# Editing a minibinder against D-alanyl carrier protein

The target was a bacterial D-alanyl carrier protein.

Target sequence: MDKGMIEEQVIDLLADICDDDAVREERDIDLFDAGLLDSLAGIEVLVAIEEAFGVQIAPTEVERGDMNTVNKIIDRIAERL

Starting minibinder sequence: SILTREIAGMSRNGKIDLLEKMLDALKDLGKKEKDPKKKRLISLLYRIAAKLLRTVKSPKFKGPEDPMFPIIVDAMAQIVNHIKALQ

Backbone model:
Amino acid sequence: MDKGMIEEQVIDLLADICDDDAVREERDIDLFDAGLLDSLAGIEVLVAIEEAFGVQIAPTEVERGDMNTVNKIIDRIAERL
Amino acid sequence: SILTREIAGMSRNGKIDLLEKMLDALKDLGKKEKDPKKKRLISLLYRIAAKLLRTVKSPKFKGPEDPMFPIIVDAMAQIVNHIKALQ
């Protein structure tokens, strides 16, 4: 799966989880600081990634700053495929 | 929140026990719930709690020193609050 396909799928799942299409344009904002994710939704993202890509990212494998933007989440998925 | 602090102070085994009770409660709620929106929420909360249980059980979980500890504990507290609201 190429990075462009990963990008579209990640943006779609984040827009759904955040309930906000801002994630489609604001690719480098801190999703937690912007109030688009909270702790529960953050874990939900990891569950959704596992279900969509077969990529298991444990909370213990990452720091918040490694996955706090749309682009970083895409990168963490791409490097595990 | 007060609940987040209480959960943070639990031992590792205490957190595991809480997560197992949360999973049991969510299973029972899912069997009884007829509202499709609530059933989807219960199913989602169950999958999140299951991931948190695996995380806390993992040898890689560093406890309070884990960089993700505050997020893990706060997510647990939020699920407890959802369970209370669904009962």

Every structure and effect on binding here is a prediction model's plausible guess, and none was measured.

## Helix 3, helix 4 and the loop between them

The first design carried Arg47Pro in the binder's helix 3, where the arginine had formed a salt bridge with target Glu51. By the model's reckoning, the variant was about as good a binder as the starting design, which remained the running best. Pro47 lost the bridge and only grazed target Val47, suggesting that this charge pair contributed little.

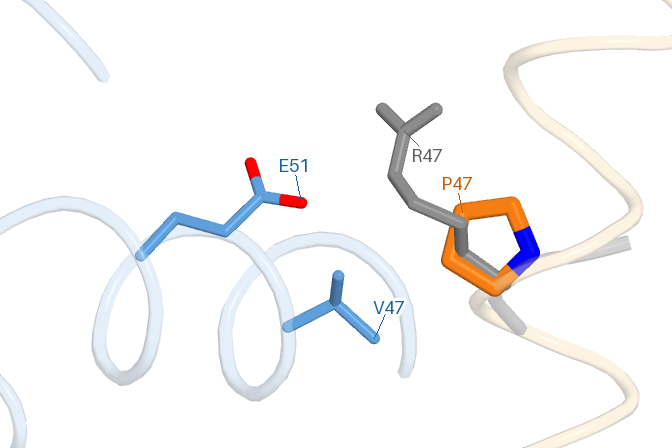
Arg47Pro with target Val47 and Glu51, showing the old side chain in gray, the new one in orange and the target's residues in blue. In every panel, a dashed line is a polar contact in that particular model; the text follows the consensus of the predictions, so the two can differ.

Gln78Gly removed a helix 4 side chain that had rested against target Leu40. According to the prediction, it made the binder far worse at holding the target, and it was dropped. Gly78 hardly reached Leu40. Lost packing may have been responsible, along with glycine's tendency to loosen a helix.

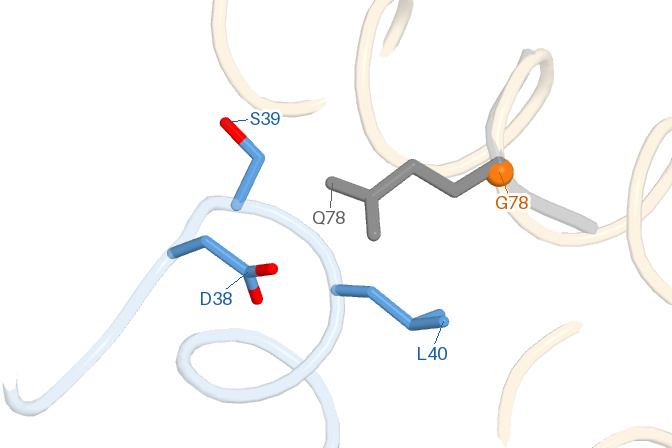
Gln78Gly with target Asp38, Ser39 and Leu40.

In the binder's loop between these helices, Pro67Arg replaced a proline that had lain against target Glu63. Set against the running best, the variant was predicted to be a much weaker binder. The model could not place it reliably on the target, so its contacts were unknown. Although arginine could in principle pair with glutamate, the loop may have depended on proline's rigidity.

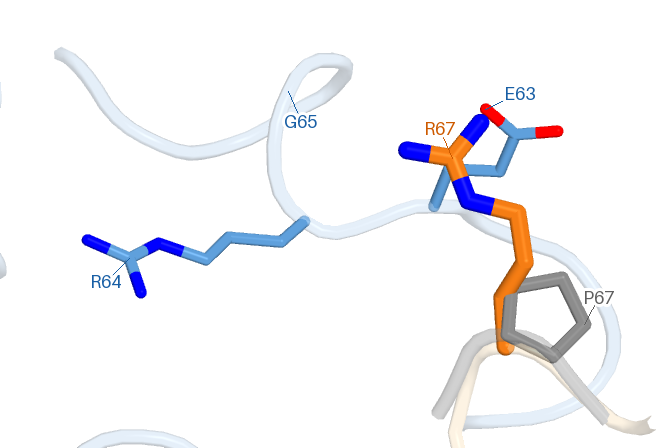
Pro67Arg, laid onto the earlier design's pose, with target Glu63, Arg64 and Gly65.

Gln78Met exchanged the binder's glutamine beside target Leu40 for a nonpolar side chain of similar length. Edited this way, the binder was expected to bind far less strongly, and the edit was not kept. No dependable arrangement of the complex emerged, leaving no contacts to explain the loss.

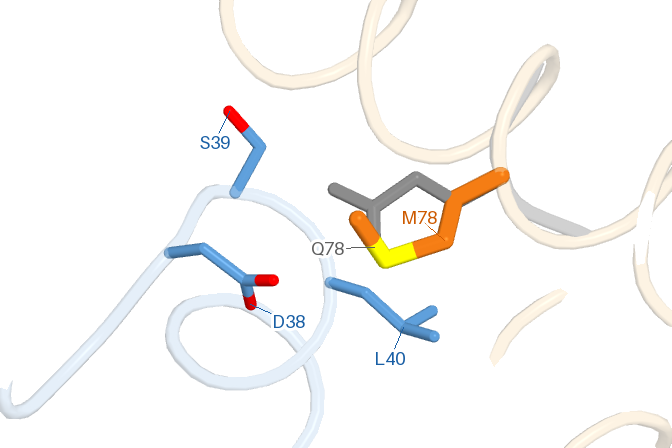
Gln78Met, laid onto the earlier design's pose, with target Asp38, Ser39 and Leu40.

One turn earlier in helix 4, Asp74Ala shortened a residue that had both touched and hydrogen-bonded to target Ser39. Modelled with the target, the variant seemed a much weaker binder, and it was set aside. Its position on the target was uncertain. Alanine's side chain cannot accept a hydrogen bond, so the edit plausibly removed a polar anchor.

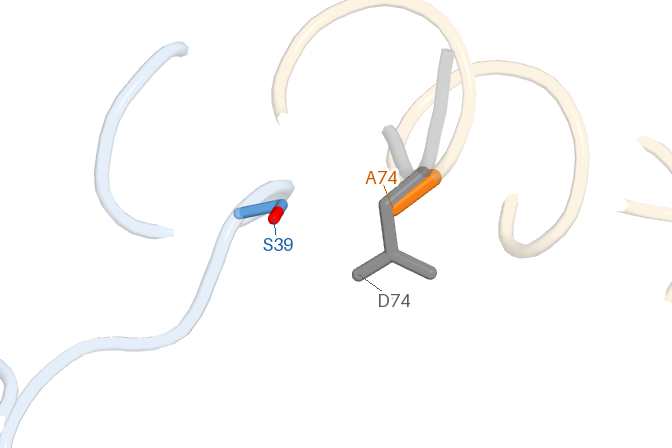
Asp74Ala with target Ser39.

Arg47Tyr put an aromatic ring in place of the binder's arginine that paired with target Glu51. With this edit the predicted complex weakened greatly, and the starting design stayed the running best. The model found no convincing way to seat the variant. Since proline had given up the same salt bridge without evident cost, the bulky ring was the likelier cause.

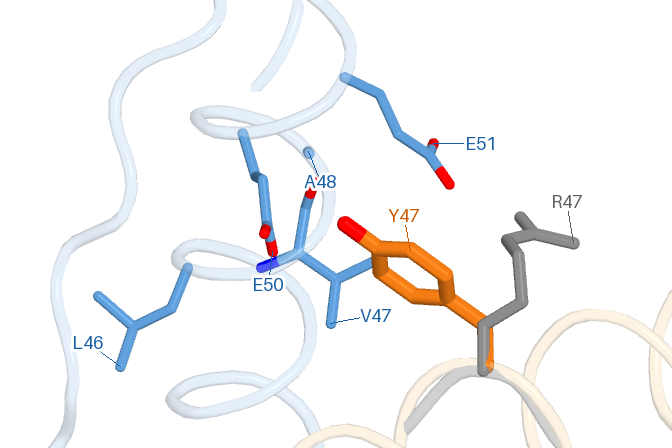
Arg47Tyr, laid onto the earlier design's pose, with target Val47, Glu50 and Glu51 among the residues drawn.

## Around target Val47, Pro59 and Thr60

Lys51Arg kept a positive charge in helix 3. The lysine had packed against target Leu46 and Val47, formed a salt bridge with Glu50 and donated a hydrogen bond to the backbone of Ile57. The model judged the variant a far weaker binder than the running best. Arg51 retained the Val47 contact and the bridge but lost Leu46 and Ile57, while binder Ile72 came away from target Pro59. The broad, charged guanidinium group probably fitted poorly among these nonpolar neighbours.

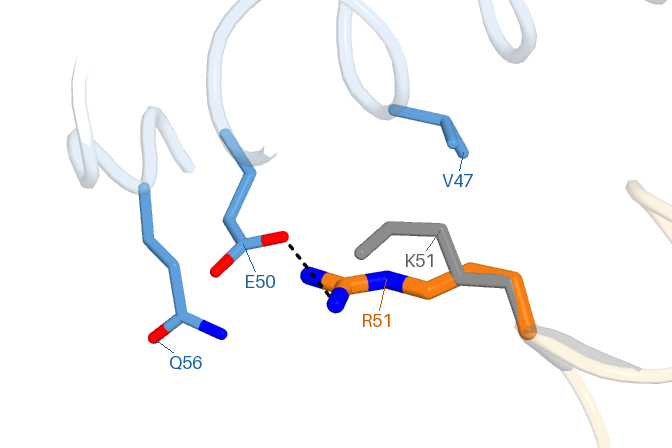
Lys51Arg, with the old binder laid onto the new pose, beside target Val47, Glu50 and Gln56.

Thr55Ser took a methyl group from a helix 3 residue that had sat against target Pro59. In the prediction, this left the binder much worse at holding the target, so threonine stayed. Ser55 still touched Pro59, and the contacts alone did not explain the drop. The methyl may have made for a snugger fit against the proline ring.

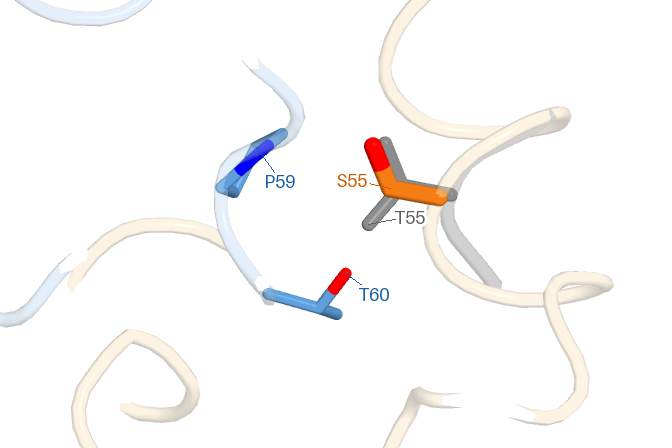
Thr55Ser with target Pro59 and Thr60.

In the binder's loop, Phe61Tyr added a hydroxyl to a ring that had leaned on target Thr60. Compared with the running best, the variant was computed to be a weaker binder, and it was not kept. Tyr61 maintained the Thr60 contact, so the reason was unclear. Possibly the hydroxyl was shielded from water without gaining a partner.

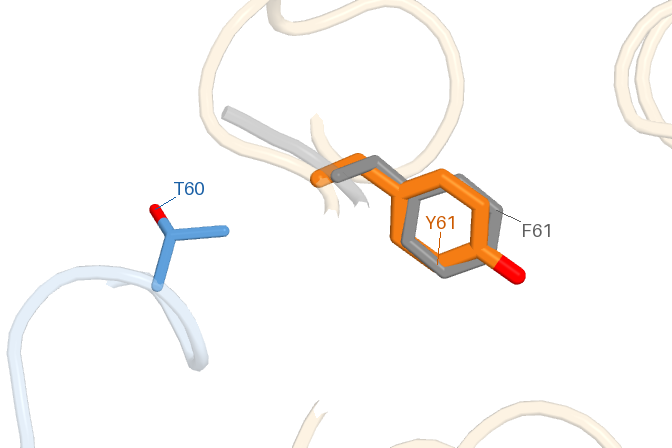
Phe61Tyr with target Thr60.

Lys51Phe put an uncharged ring where the binder's lysine had touched target Leu46 and Val47, paired with Glu50 and bonded to the Ile57 backbone. With this edit, the binder was predicted to bind far more strongly, and the design became the running best. Phe51 gave up the polar interactions and nestled against target Ile43, Leu46, Val47 and Pro59. Binder Ile71 also gained a contact with target Phe32. The site appeared to be a hydrophobic pocket, better filled by a nonpolar ring than by lysine or arginine.

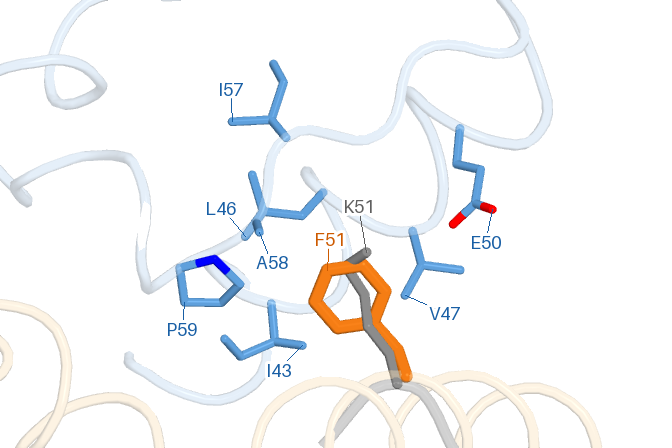
Lys51Phe with target Ile43, Leu46, Val47, Glu50, Ile57, Ala58 and Pro59.

## Helix 3 opposite target Glu44 and Glu51

With Phe51 carried forward, Leu44Pro replaced a binder leucine that had lain along target Glu44. In the modelled complex, the variant appeared to be a far weaker binder, and it was dropped. Pro44 made only glancing contact with Glu44, and binder Ile71 lost target Phe32. Proline lacks the backbone amide hydrogen that helices use, so distortion may have added to the lost packing. Its earlier tolerance at binder position 47 suggested that the cost depended on location.

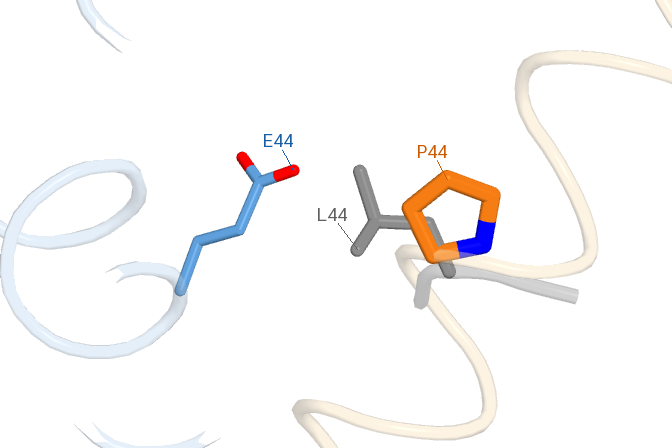
Leu44Pro with target Glu44.

Arg47Lys swapped one positive side chain for another, where the binder's arginine had both packed against target Glu51 and bridged to it. The predicted complex held together about as before, and the running best was unchanged. Lys47 kept the salt bridge without the packing, and binder Met68 lost its contact with target Glu63. This fitted the earlier indication that arginine itself was dispensable here.

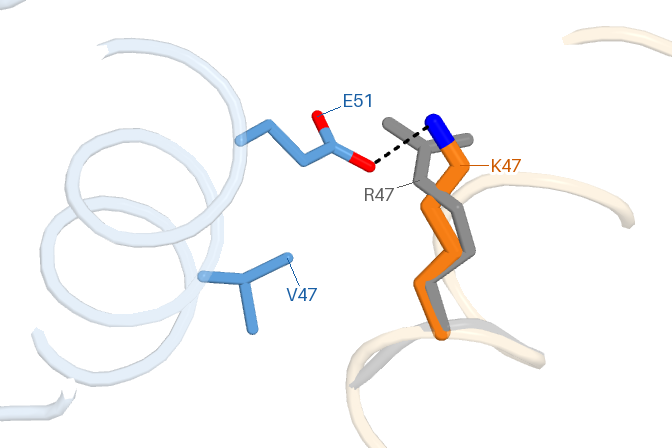
Arg47Lys with target Val47 and Glu51.

Ile48Tyr enlarged the next binder residue, which had been tucked against target Leu40, Ile43 and Glu44. By the model's estimate, this was a much weaker binder than the running best. No trustworthy placement was obtained. A long, rigid ring with a polar tip may have been too much for a space suited to isoleucine.

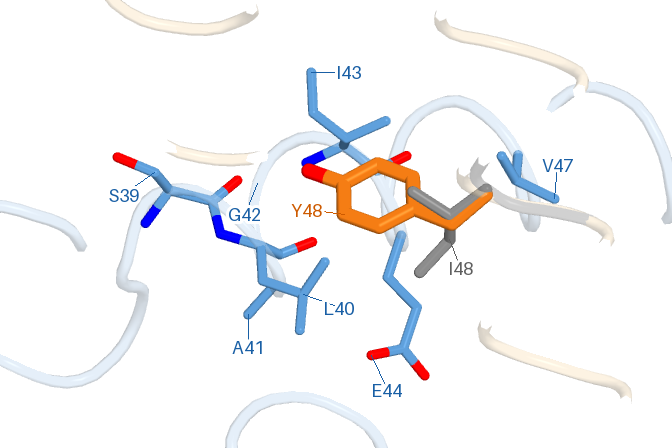
Ile48Tyr, laid onto the earlier design's pose, with target residues including Leu40, Ile43, Glu44 and Val47.

## Helix 4 opposite target Ser39 and Leu40

Ile71Leu moved the branch point of a binder side chain that had touched target Phe32, Ser39, Ile43 and Arg64. According to the prediction, the binder was left about equally good at holding the target, and isoleucine was retained. Leu71 kept these partners except Arg64, so the exact shape seemed to matter little.

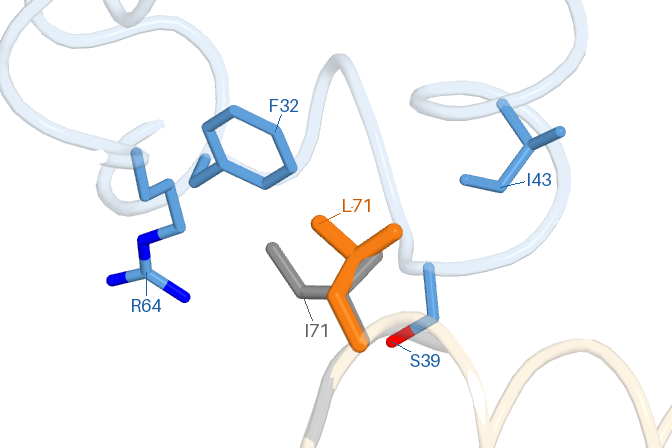
Ile71Leu with target Phe32, Ser39, Ile43 and Arg64.

Ile71Gln brought a polar amide to the same site among target Phe32, Ser39, Ile43 and Arg64. Beside the running best, the variant was a roughly equivalent binder in the model, and it was not adopted. Gln71 touched only Ser39 and Ile43. The contacts with Phe32 and Arg64 thus looked optional, which also suggested that Lys51Phe owed little to bringing Ile71 onto Phe32.

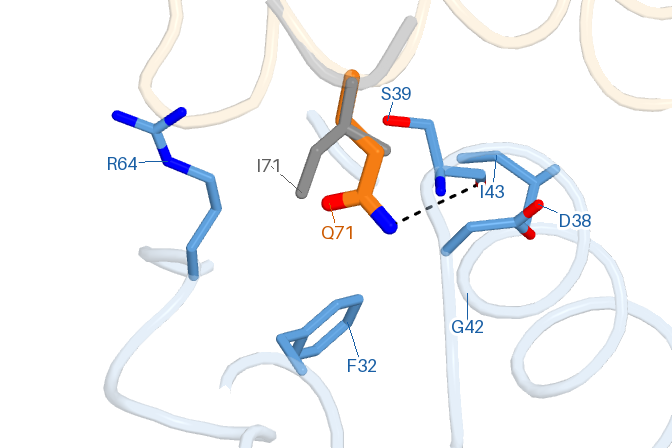
Ile71Gln with target Phe32, Asp38, Ser39, Gly42, Ile43 and Arg64.

Gln78Met was tried again, now in the binder carrying Phe51, where the glutamine still rested on target Leu40. So edited, the binder was expected to bind about as strongly as the running best, which stayed in place. Met78 lay against target Asp38 and Leu40. The same edit had caused a large predicted loss in the starting design, so the firmer hold attributed to Phe51 may have made this position more forgiving.

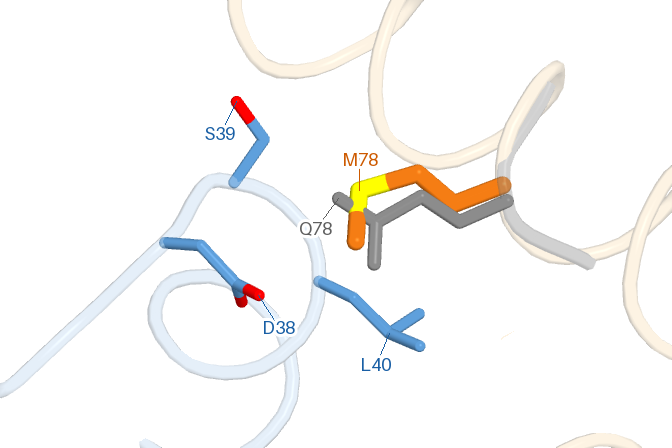
Gln78Met with target Asp38, Ser39 and Leu40.

Gln78Phe replaced that glutamine next to target Leu40 with an aromatic ring. Modelled in complex, the variant seemed a far weaker binder, and it was discarded. The model did not settle on a reliable binding geometry. A rigid ring might not have fitted where the slender, flexible glutamine and methionine could in this background.

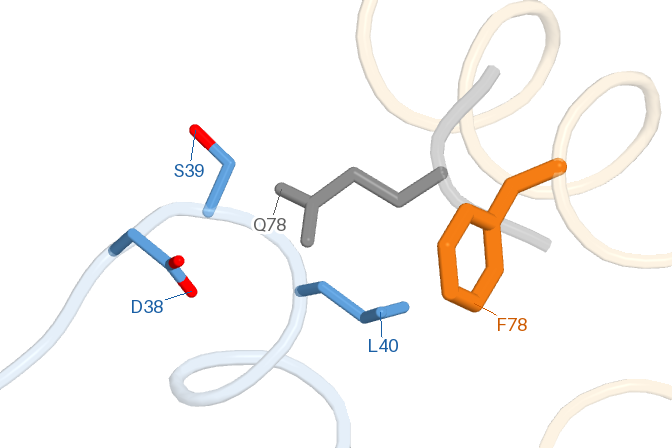
Gln78Phe with target Asp38, Ser39 and Leu40.

## The loop opposite target Thr60

Asp66Thr removed a negative charge from the binder's loop, where the aspartate had only brushed target Thr60. Owing to this edit, the predicted complex strengthened, and the design became the running best. Thr66 packed against Thr60, and binder Pro67 gained target Glu61. Binder Met68 gained a contact with target Met67 and a backbone-to-backbone hydrogen bond with target Pro59. Threonine probably let the loops settle closer together, perhaps helped by less repulsion from target Glu61 and Glu63.

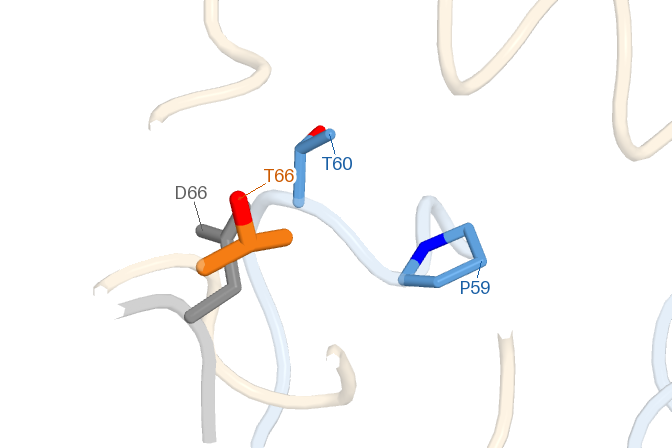
Asp66Thr with target Pro59 and Thr60.

## The interface as a whole

The best design overall carried Lys51Phe and Asp66Thr, and was predicted to be a far better binder than the starting design.

Final sequence: SILTREIAGMSRNGKIDLLEKMLDALKDLGKKEKDPKKKRLISLLYRIAAFLLRTVKSPKFKGPETPMFPIIVDAMAQIVNHIKALQ

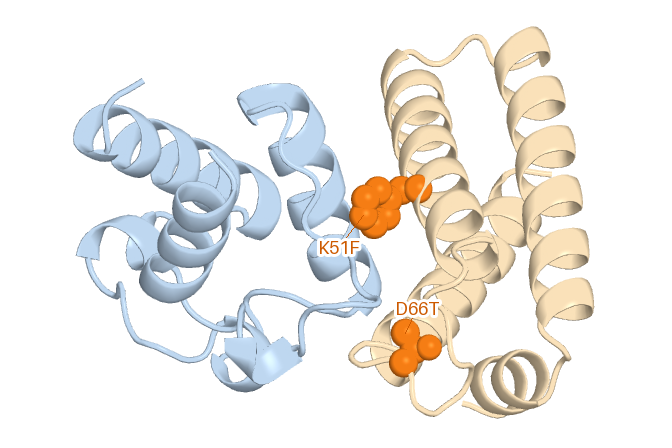
The whole final complex, with the target in pale blue, the binder in pale orange and the side chains that differ from the start as orange spheres.

The predictions favored a binder that covered the target's nonpolar patch of Leu40, Ile43, Leu46, Val47 and Pro59 with well-fitted side chains. In helix 3, that meant phenylalanine at position 51, even at the price of a salt bridge, supported by the aliphatic Leu44 and Ile48 and the small, branched Thr55. In helix 4, they favored Asp74 as a hydrogen-bond acceptor for target Ser39, and a long, flexible side chain at position 78, with glutamine the safest of those tried. In the binder's loop, they favored neutral Thr66, rigid Pro67 and the unsubstituted ring of Phe61.

Binder position 71 accepted leucine or glutamine, and position 47 accepted lysine or proline, all without predicted gain. The changes that the predictions disfavored were aromatic rings at binder positions 47, 48 and 78, arginine at 51 or 67, proline at 44, tyrosine at 61, and trimmed side chains at 55, 74 and 78. Methionine at 78 was tolerated only alongside Phe51. Of the sites where an aromatic ring was introduced, only the one facing the target's hydrophobic pocket improved predicted binding.